Antibody substitutions against a LysM domain protein

The target is a LysM peptidoglycan-binding domain-containing protein from a Bacillota bacterium.

Target sequence: MELFLLRPELYRVKRGQTLSEIADAFGTTPRLLAAVNHLVSPPEEGMLLALPSSGNVYRVHGGETKTLLCGCEQTFKTRNATEHLYPGQRVIL

Starting antibody Fv, numbered sequentially along each chain: VH: EVQLVESGGGLVKPGGSLRLSCAASGFTLSQYIMSWVRQTPEKRLEWVATIRLDIRAIYFPDSVQGRFTISRDNAKNSLYLQMNSLRAEDTAVYYCARSYPIVGGKNSKSWGQGTTVTVSS VL: DIVMTQTPLSLSVTPGQPASISCKSSQSLNPPENLSYLNWYLQKPGQSPQLLIYLADIRASGVPDRFSGSGSGTDFTLKISRVEAEDVGVYYCLQVNPYGLTFGGGTKVEIK

A model of the two together, with the target as the first chain:
């Protein structure tokens, strides 16, 4: 039996919500959420956001490598919508 | 496929009024944050007005506050800029711009071609 | 009010050579989330501005990979690794916040 590929889960931004709060609630990062939605501006109440799949969210402390975190640099880039790794960053393993 | 077409520009004397129109196609205008941006003869880009999904959230810079009004007509899928008490410094090419996310390929276009307003004695 | 200061005002670049454009904001852009709504536009001669980069470093659809954006906080950079004839025009940075939009003053890029 083939797994159904569903539409991306959708979420309507509520009054006063930040992208960080939405990302926390749904097990993702602000960066990935913004990138998936091609945000050129901060989200506002009533905007309909596609939610990426939830993941294992980790906060970078410093000294980690992309390979250590995700197995290879391309996997890090694909999961996190960025090539950059820095202390304090929230990433998906 | 996404298009924004501005119209209504022209020559007007100081103190006069003009109404600019922006016809949108390929998307539903009321589902997006929309802005007017102008380009001066010196090629500076200046923000003029924004209307959000809730039309009560309308913003203007101080330079046009009280003189300009932004609105939309959902039935015509059109955005408008009413400009009153025009001054020489309002001379510019006026662009209609979509400020909410750009999705894929041809939908990456977010500005129209512009309409020229000249305010001159 | 946020002021965006863009340098240089113009660049004359030999084809195939790199170019770099700086955009500095008077206030930090979204520091708590490290997520800057800083966009780059190119206005080619006779055309309206077109989006190149958003979120400081993401290329818009269809934009060649020779364009890259970087920066955070107050300092942002657009780089063109190898300038081509089609890259001629005026480049603008734009910051977006809930209260409004601010453009940089523009950088004219020419081939020489």
């Amino acid at each position: 039996m083939e797994l159904f590929l569903l539409r991306p889960e959708l979420y309507r931004v509520k009054r006063g919500q930040t992208l960080s709060e939405i990302a926390d609630a749904f097990g993702t990062t602000p960066r990935l959420l913004a990138a998936v939605n091609h945000l050129v501006s901060p989200p506002e109440e009533g905007m309909l956001l596609a939610l990426p799949s939830s993941g294992n969210v980790y906060r970078v402390h410093g000294g980690e490598t992309k390979t250590l975190l995700c197995g290879c640099e391309q996997t890090f880039k694909t999961r996190n919508a960025t090539e950059h790794l820095y202390p304090g960053q929230r990433v998906i393993l | 496929e996404v298009q924004l077409v501005e119209s209504g520009g022209g020559l007007v004397k100081p103190g006069g009024s003009l109404r600019l129109s922006c016809a949108a196609s390929g998307f539903t205008l009321s589902q997006y944050i929309m802005s007017w941006v102008r380009q001066t003869p010196e090629k500076r880009l200046e923000w003029v007005a924004t209307i959000r999904l809730d039309i009560r959230a309308i913003y203007f810079p101080d330079s046009v506050q009280g003189r300009f009004t932004i609105s939309r007509d959902n039935a015509k899928n059109s955005l408008y800029l009413q400009m009153n008490s025009l001054r020489a410094e309002d001379t510019a090419v006026y662009y209609c711009a979509r400020s909410y996310p750009i999705v894929g390929g041809k939908n990456s276009k977010s500005w129209g071609q512009g309409t020229t307003v000249t305010v001159s004695s | 009010d946020i002021v965006m200061t863009q340098t240089p005002l113009s660049l004359s670049v030999t084809p195939g050579q790199p170019a770099s454009i700086s955009c500095k904001s008077s206030q930090s852009l979204n520091p708590p989330e490290n997520l800057s709504y800083l966009n780059w536009y190119l206005q080619k001669p006779g055309q309206s501005p077109q989006l190149l980069i958003y979120l400081a470093d993401i290329r818009a659809s269809g934009v060649p990979d020779r364009f890259s954006g970087s920066g955070s906080g107050t300092d942002f950079t657009l780089k063109i690794s190898r300038v081509e004839a089609e890259d001629v025009g005026v480049y603008y940075c734009l910051q977006v916040n809930p209260y409004g939009l601010t453009f940089g003053g523009g950088t004219k890029v020419e081939i020489k």

No binder here has been made or tested; all structures and outcomes are computed.

The first mutant combines light N39->F in CDR-L1 with light Y54->H in the framework. Light N39 hydrogen-bonds to the backbone of target V40, while light Y54 hydrogen-bonds to target H38 and rests against target H38 and V40. In predicted binding, the advantage goes heavily to the running best, the starting design. The mutant has no reliable pose. Phenylalanine cannot make asparagine's hydrogen bond, but either substitution could be responsible.

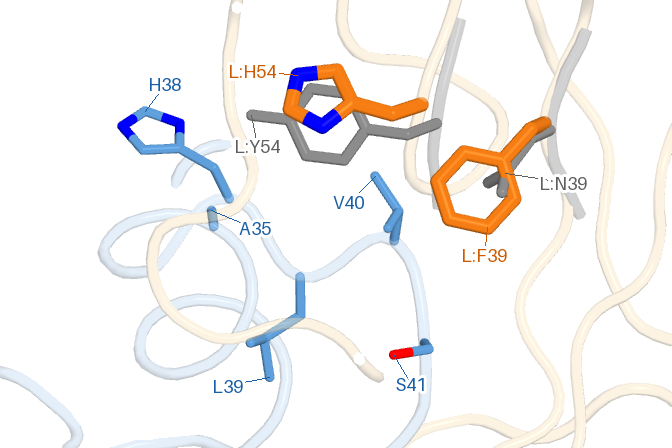
Light N39->F and Y54->H overlaid on the earlier pose by target H38 and V40, with old side chains gray, new ones orange and target residues blue. Here and below, any dashes link polar atoms that lie close in one sampled model; the text goes by what most predictions agree on, which may be fewer bonds.

Heavy I33->R replaces a CDR-H1 isoleucine lying against target E44 and M47. It is predicted to enhance affinity and is carried forward. The arginine touches only target E44, whose backbone gains a hydrogen bond from heavy L53, while heavy Y100 loses its bond to the target L48 backbone. Positive charge plausibly suits the nearby glutamate, although no salt bridge appears.

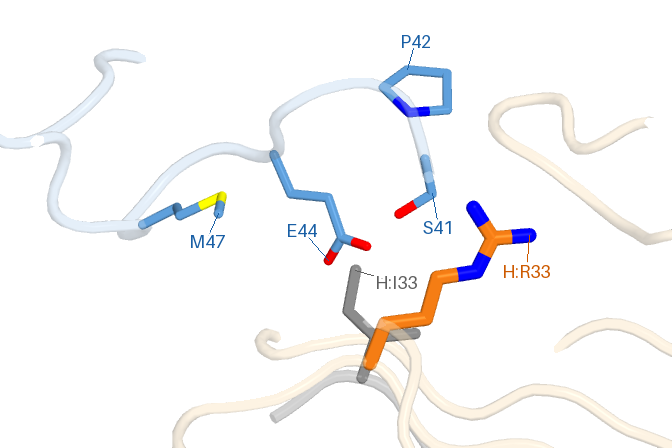
Heavy I33->R with target E44 and M47.

Heavy P101->L alters a CDR-H3 proline that contacts target H38. This mutant may well bind as tightly as the running best, which stays. The leucine only grazes target N37, suggesting that the proline's contact contributes little in this pose.

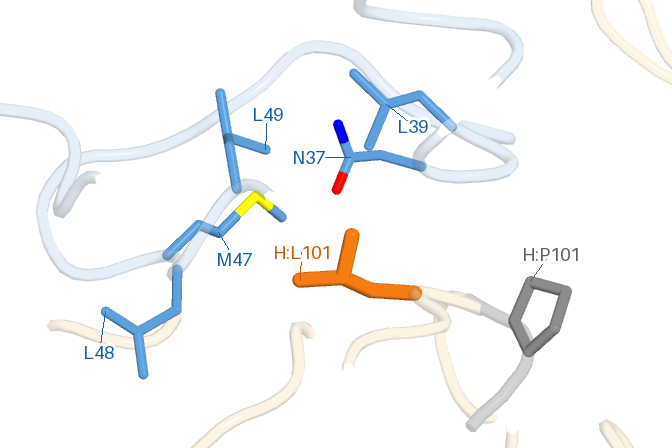
Heavy P101->L near target N37 and L39, with the old binder overlaid on the new pose.

Light Y37->K comes with light D57->W. The CDR-L1 tyrosine covers target L39, S41 and P42; the CDR-L2 aspartate forms a salt bridge with target R31 and a hydrogen bond with target H84. Carrying both, the binder is expected to attach far less firmly. No dependable pose emerges. Charge against a largely nonpolar patch and the loss of an ion pair could each contribute.

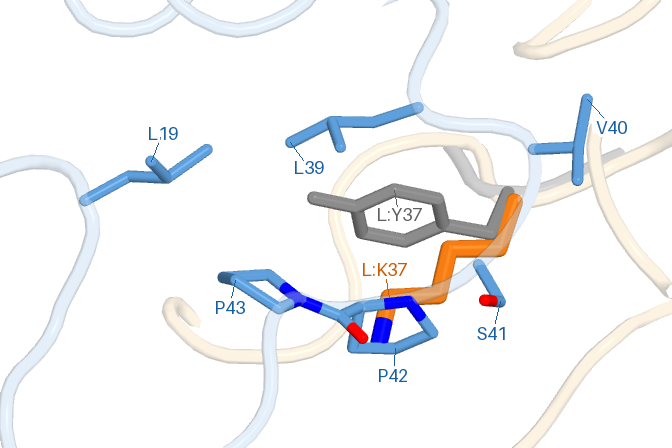
Light Y37->K overlaid on the earlier pose near target L39, S41 and P42.

Light E33->H changes a CDR-L1 glutamate resting on target P30. The modelled outcome is a less stable complex. Histidine keeps that contact, and target V40 trades light N39 for light Y37 as a packing partner. These small shifts do not clearly explain the loss.

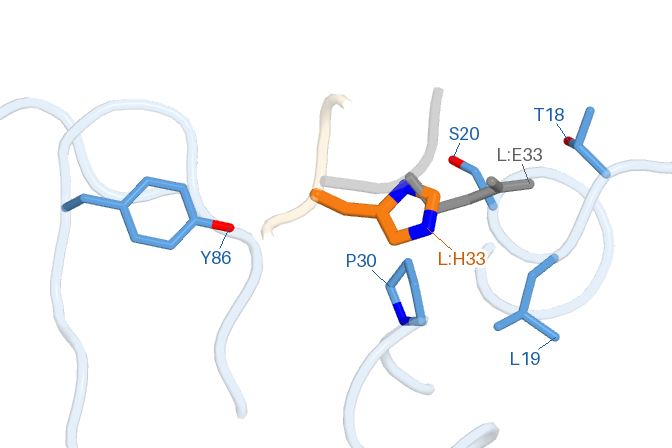
Light E33->H with target L19, S20 and P30.

Light E33->R puts a positive charge in place of the same glutamate beside target P30. The predicted advantage lies with the running best. Arginine finds no lasting contact, and light N39 again stops packing against target V40. Together with the histidine result, this suggests the position prefers an acid.

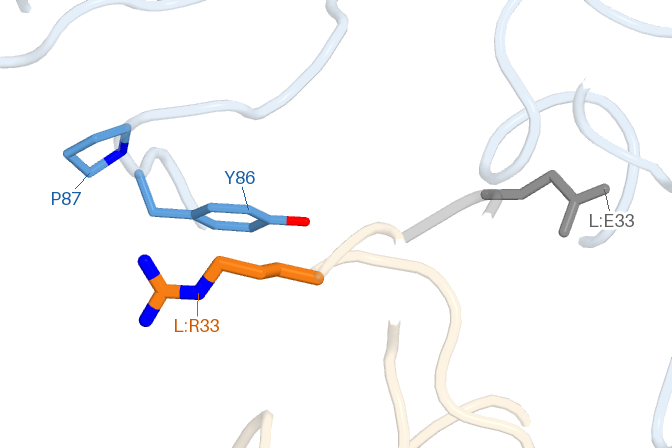
Light E33->R near target Y86 and P87, with the old binder overlaid on the new pose.

Light Y54->G removes the ring against target H38 and V40, while light P98->I replaces a CDR-L3 proline touching target P42. The pair is predicted to reduce affinity. Isoleucine retains the proline's contact, but glycine scarcely reaches target V40, and light Y37 lets go of target L39. The missing ring is the likelier cause, though this mutant does not isolate it.

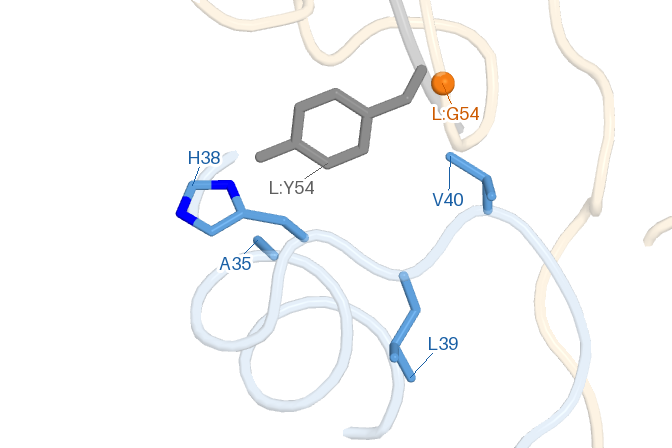
Light Y54->G with target H38, L39 and V40.

Light Y54->W and light D57->F place new aromatic rings where tyrosine meets target H38 and V40 and aspartate meets target R31 and H84. This mutant may well bind far less tightly than the running best. Its pose is uncertain. Tryptophan may fit poorly, and phenylalanine cannot form the salt bridge, but their effects cannot be separated.

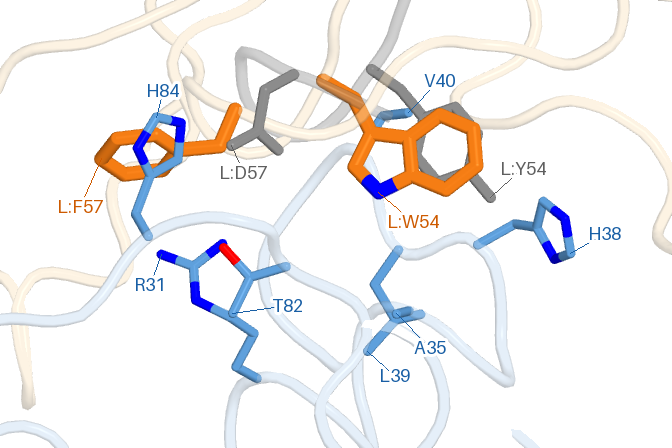
Light Y54->W and D57->F with target R31, H38, V40 and H84.

Light E33->D shortens the acid beside target P30 by one carbon. Carrying it, the binder is expected to attach more firmly, and it becomes the running best. Aspartate rests against target L19 and hydrogen-bonds to the backbones of target L19 and S20 and to the S20 side chain. Light N34 also gains a hydrogen bond to target Y86. The shorter reach probably places the carboxylate well for backbone NH groups, which histidine and arginine suit less.

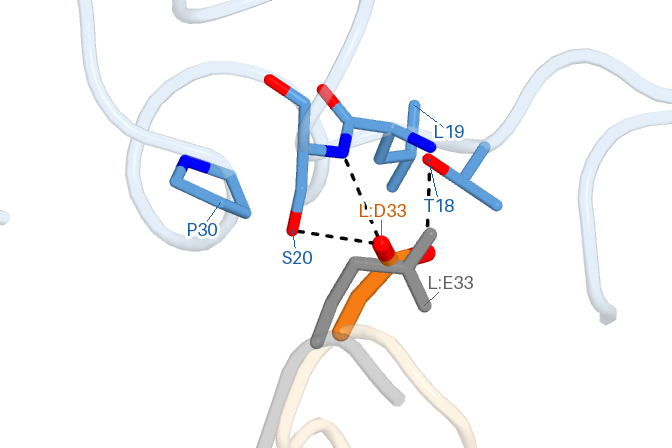
Light E33->D with target L19, S20 and P30.

Light L35->I swaps the CDR-L1 leucine against target P30 and R31 for its isomer. The computed stability of the complex is essentially unchanged, so leucine stays. Isoleucine makes the same contacts, as its similar size and nonpolar character would suggest, and light L55 adds one with target A35.

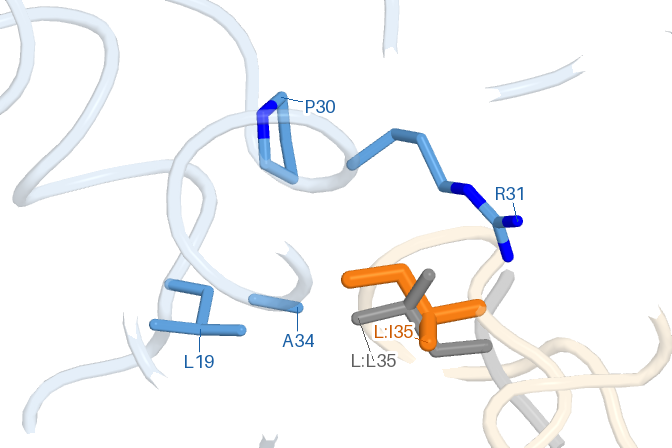
Light L35->I with target P30 and R31.

Light Y54->Q exchanges the ring on target H38 and V40 for a flexible amide. Predicted binding strongly favors the running best. Glutamine still touches target H38 but hydrogen-bonds to the target L39 backbone instead. Light Y37, N39 and L51 close around target V40, while light Y37 loses target L39 and light V96 loses target P42. The new contacts apparently cannot replace tyrosine's broad face and its bond to the histidine.

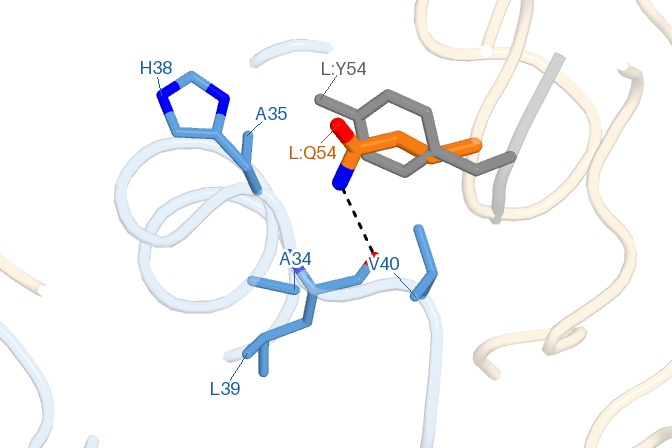
Light Y54->Q with target H38, L39 and V40.

Heavy R52->G deletes a CDR-H2 side chain that lies along target E44 and forms a salt bridge with it. It is predicted to preserve affinity and is not kept. Glycine hardly touches the glutamate, and heavy L53 loses target M47, but heavy P101 and I102 pick up target V40 and H38, respectively. Those gains may compensate, or the salt bridge may be worth little.

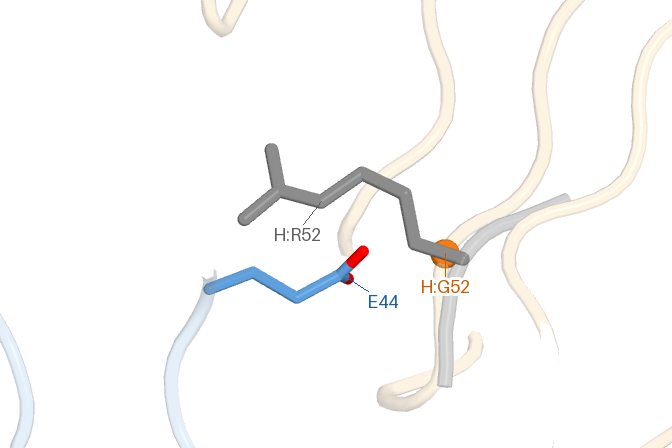
Heavy R52->G with target E44.

Light Y54->G now appears by itself, again removing the contacts with target H38 and V40. Taken alone, it may well bind far less tightly than the running best. Glycine only brushes target V40, and although light Y37 and N39 move against that valine, light Y37 loses target L39. As with glutamine, the neighbors seem unable to stand in for the ring.

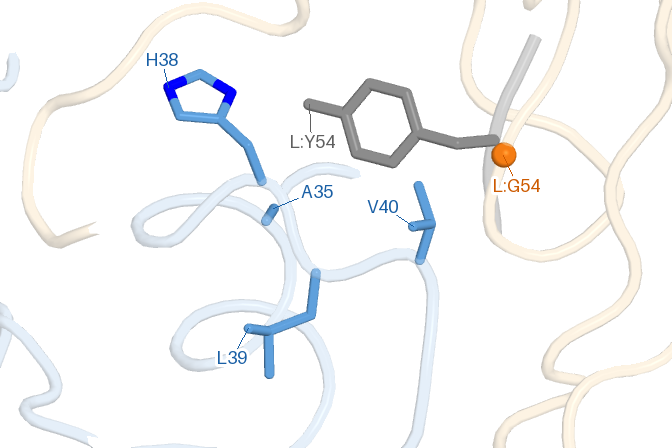
Light Y54->G with target A35, H38 and V40.

Heavy S99->Y enlarges a CDR-H3 serine that only skims target V40 and S41. Carrying it, the binder is expected to attach with about equal firmness, and serine stays. Tyrosine makes the same marginal contacts, so its extra bulk apparently finds nothing useful to cover.

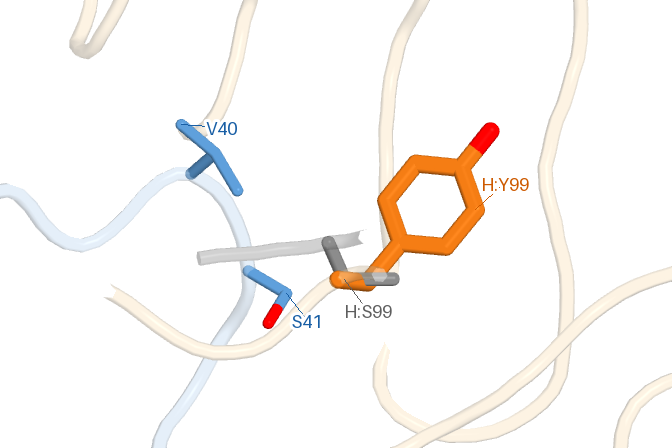
Heavy S99->Y with target V40 and S41.

Heavy I102->R accompanies light D57->E. The CDR-H3 isoleucine has no persistent target contact, and the aspartate pairs with target R31. The modelled outcome is a more stable complex, and both substitutions are carried forward. The arginine lies against target N37, and its backbone hydrogen-bonds to target H38. Glutamate keeps the salt bridge, rests against target T82, and hydrogen-bonds to T82 and the target E83 backbone. Longer reach plausibly helps at both sites, but neither can be credited separately.

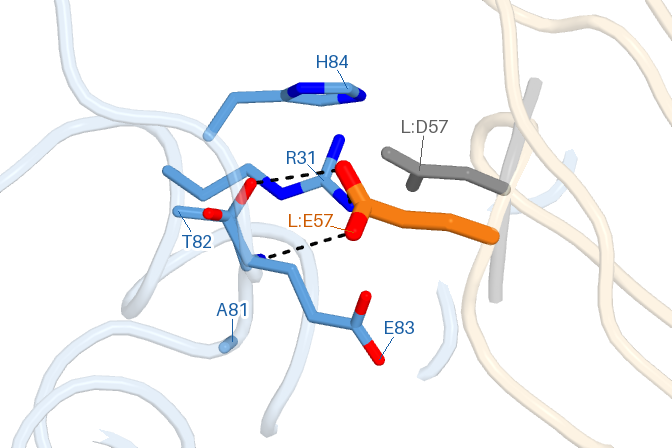
Light D57->E with target R31, T82 and E83.

Light Y37->L and light E57->L replace the tyrosine over target L39, S41 and P42 and the acid linking target R31, T82 and E83. The running best has a large predicted advantage. Light L37 still covers its patch, but light L57 barely reaches target R31. The pose shifts, bringing heavy R56 near the like-charged target R15 and breaking the bond from light D33 to the target L19 backbone. Losing the acid's network is a plausible cause, though the tyrosine may matter too.

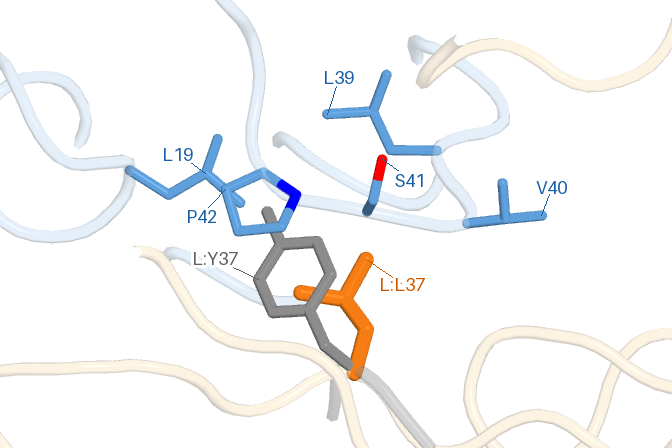
Light Y37->L near target L39, V40, S41 and P42, with the old binder overlaid on the new pose.

Light L35->R puts a long, charged side chain where leucine meets target P30 and R31. It is predicted to enhance affinity and becomes the running best. The pose shifts, and the arginine settles against target T18. Heavy P101 gains a backbone-to-backbone hydrogen bond with target V40 and contact with target P42, while heavy L53 and light D33 lose their bonds to the target E44 and L19 backbones. The benefit may come from this reseating, which the like-for-like isoleucine did not produce.

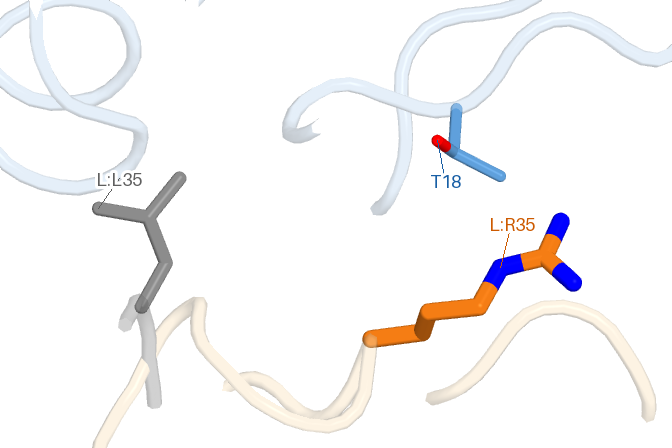
Light L35->R near target T18, with the old binder overlaid on the new pose.

Heavy R52->L replaces the arginine that still forms a salt bridge with target E44. This mutant may well bind as tightly as the running best, so arginine stays. Leucine makes no stable contact, and heavy L53 also comes away from target E44. As the glycine mutant suggested, this ion pair seems dispensable.

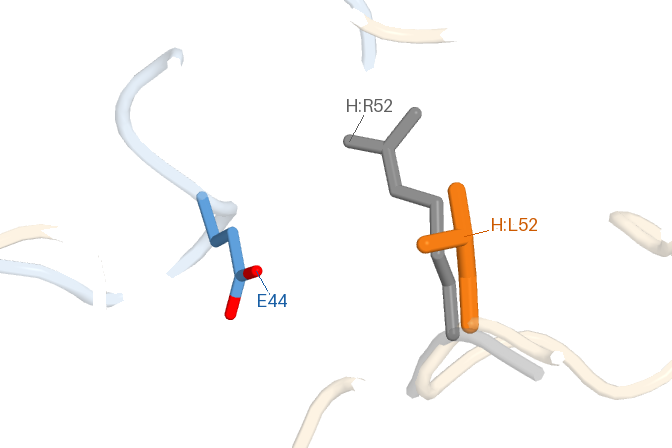
Heavy R52->L with target E44.

The best design overall carries heavy I33->R and I102->R with light E33->D, L35->R and D57->E. It is predicted to bind far better than the starting design, and its modelled interface is confident.

Final sequence: VH: EVQLVESGGGLVKPGGSLRLSCAASGFTLSQYRMSWVRQTPEKRLEWVATIRLDIRAIYFPDSVQGRFTISRDNAKNSLYLQMNSLRAEDTAVYYCARSYPRVGGKNSKSWGQGTTVTVSS VL: DIVMTQTPLSLSVTPGQPASISCKSSQSLNPPDNRSYLNWYLQKPGQSPQLLIYLAEIRASGVPDRFSGSGSGTDFTLKISRVEAEDVGVYYCLQVNPYGLTFGGGTKVEIK

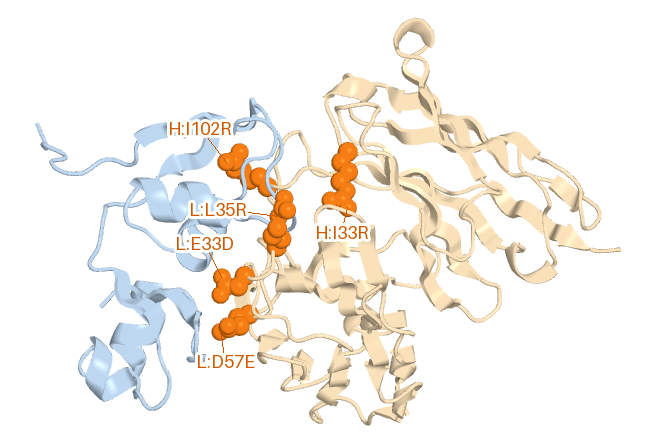
The final complex, with target pale blue, binder pale orange and side chains that differ from the start as orange spheres.

The predictions favor a binder built around the target loop from H38 to P42. Light Y54 has the clearest support: its ring covers target H38 and V40, and glutamine or glycine there is very costly. Beside it, light Y37 supplies a broad packing surface and light N39 an amide for the target V40 backbone, although both were changed only in pairs. Heavy P101 and V103 hydrogen-bond backbone to backbone with the same loop.

Around this center, the predictions favor an acid at light 57 facing target R31 and T82; every mutant with a nonpolar residue there fares much worse, always alongside another substitution. Light 33 does best with aspartate, which finally bonds to target Y86, and poorly with histidine or arginine. Arginine is favored at heavy 33 and light 35 and, as part of a pair, at heavy 102, where it bonds to target N37 and the L48 backbone. Heavy 52 and 99 appear tolerant of change. The substitutions to avoid are chiefly those that take the tyrosine from light 54 or the negative charge from light 33 or 57.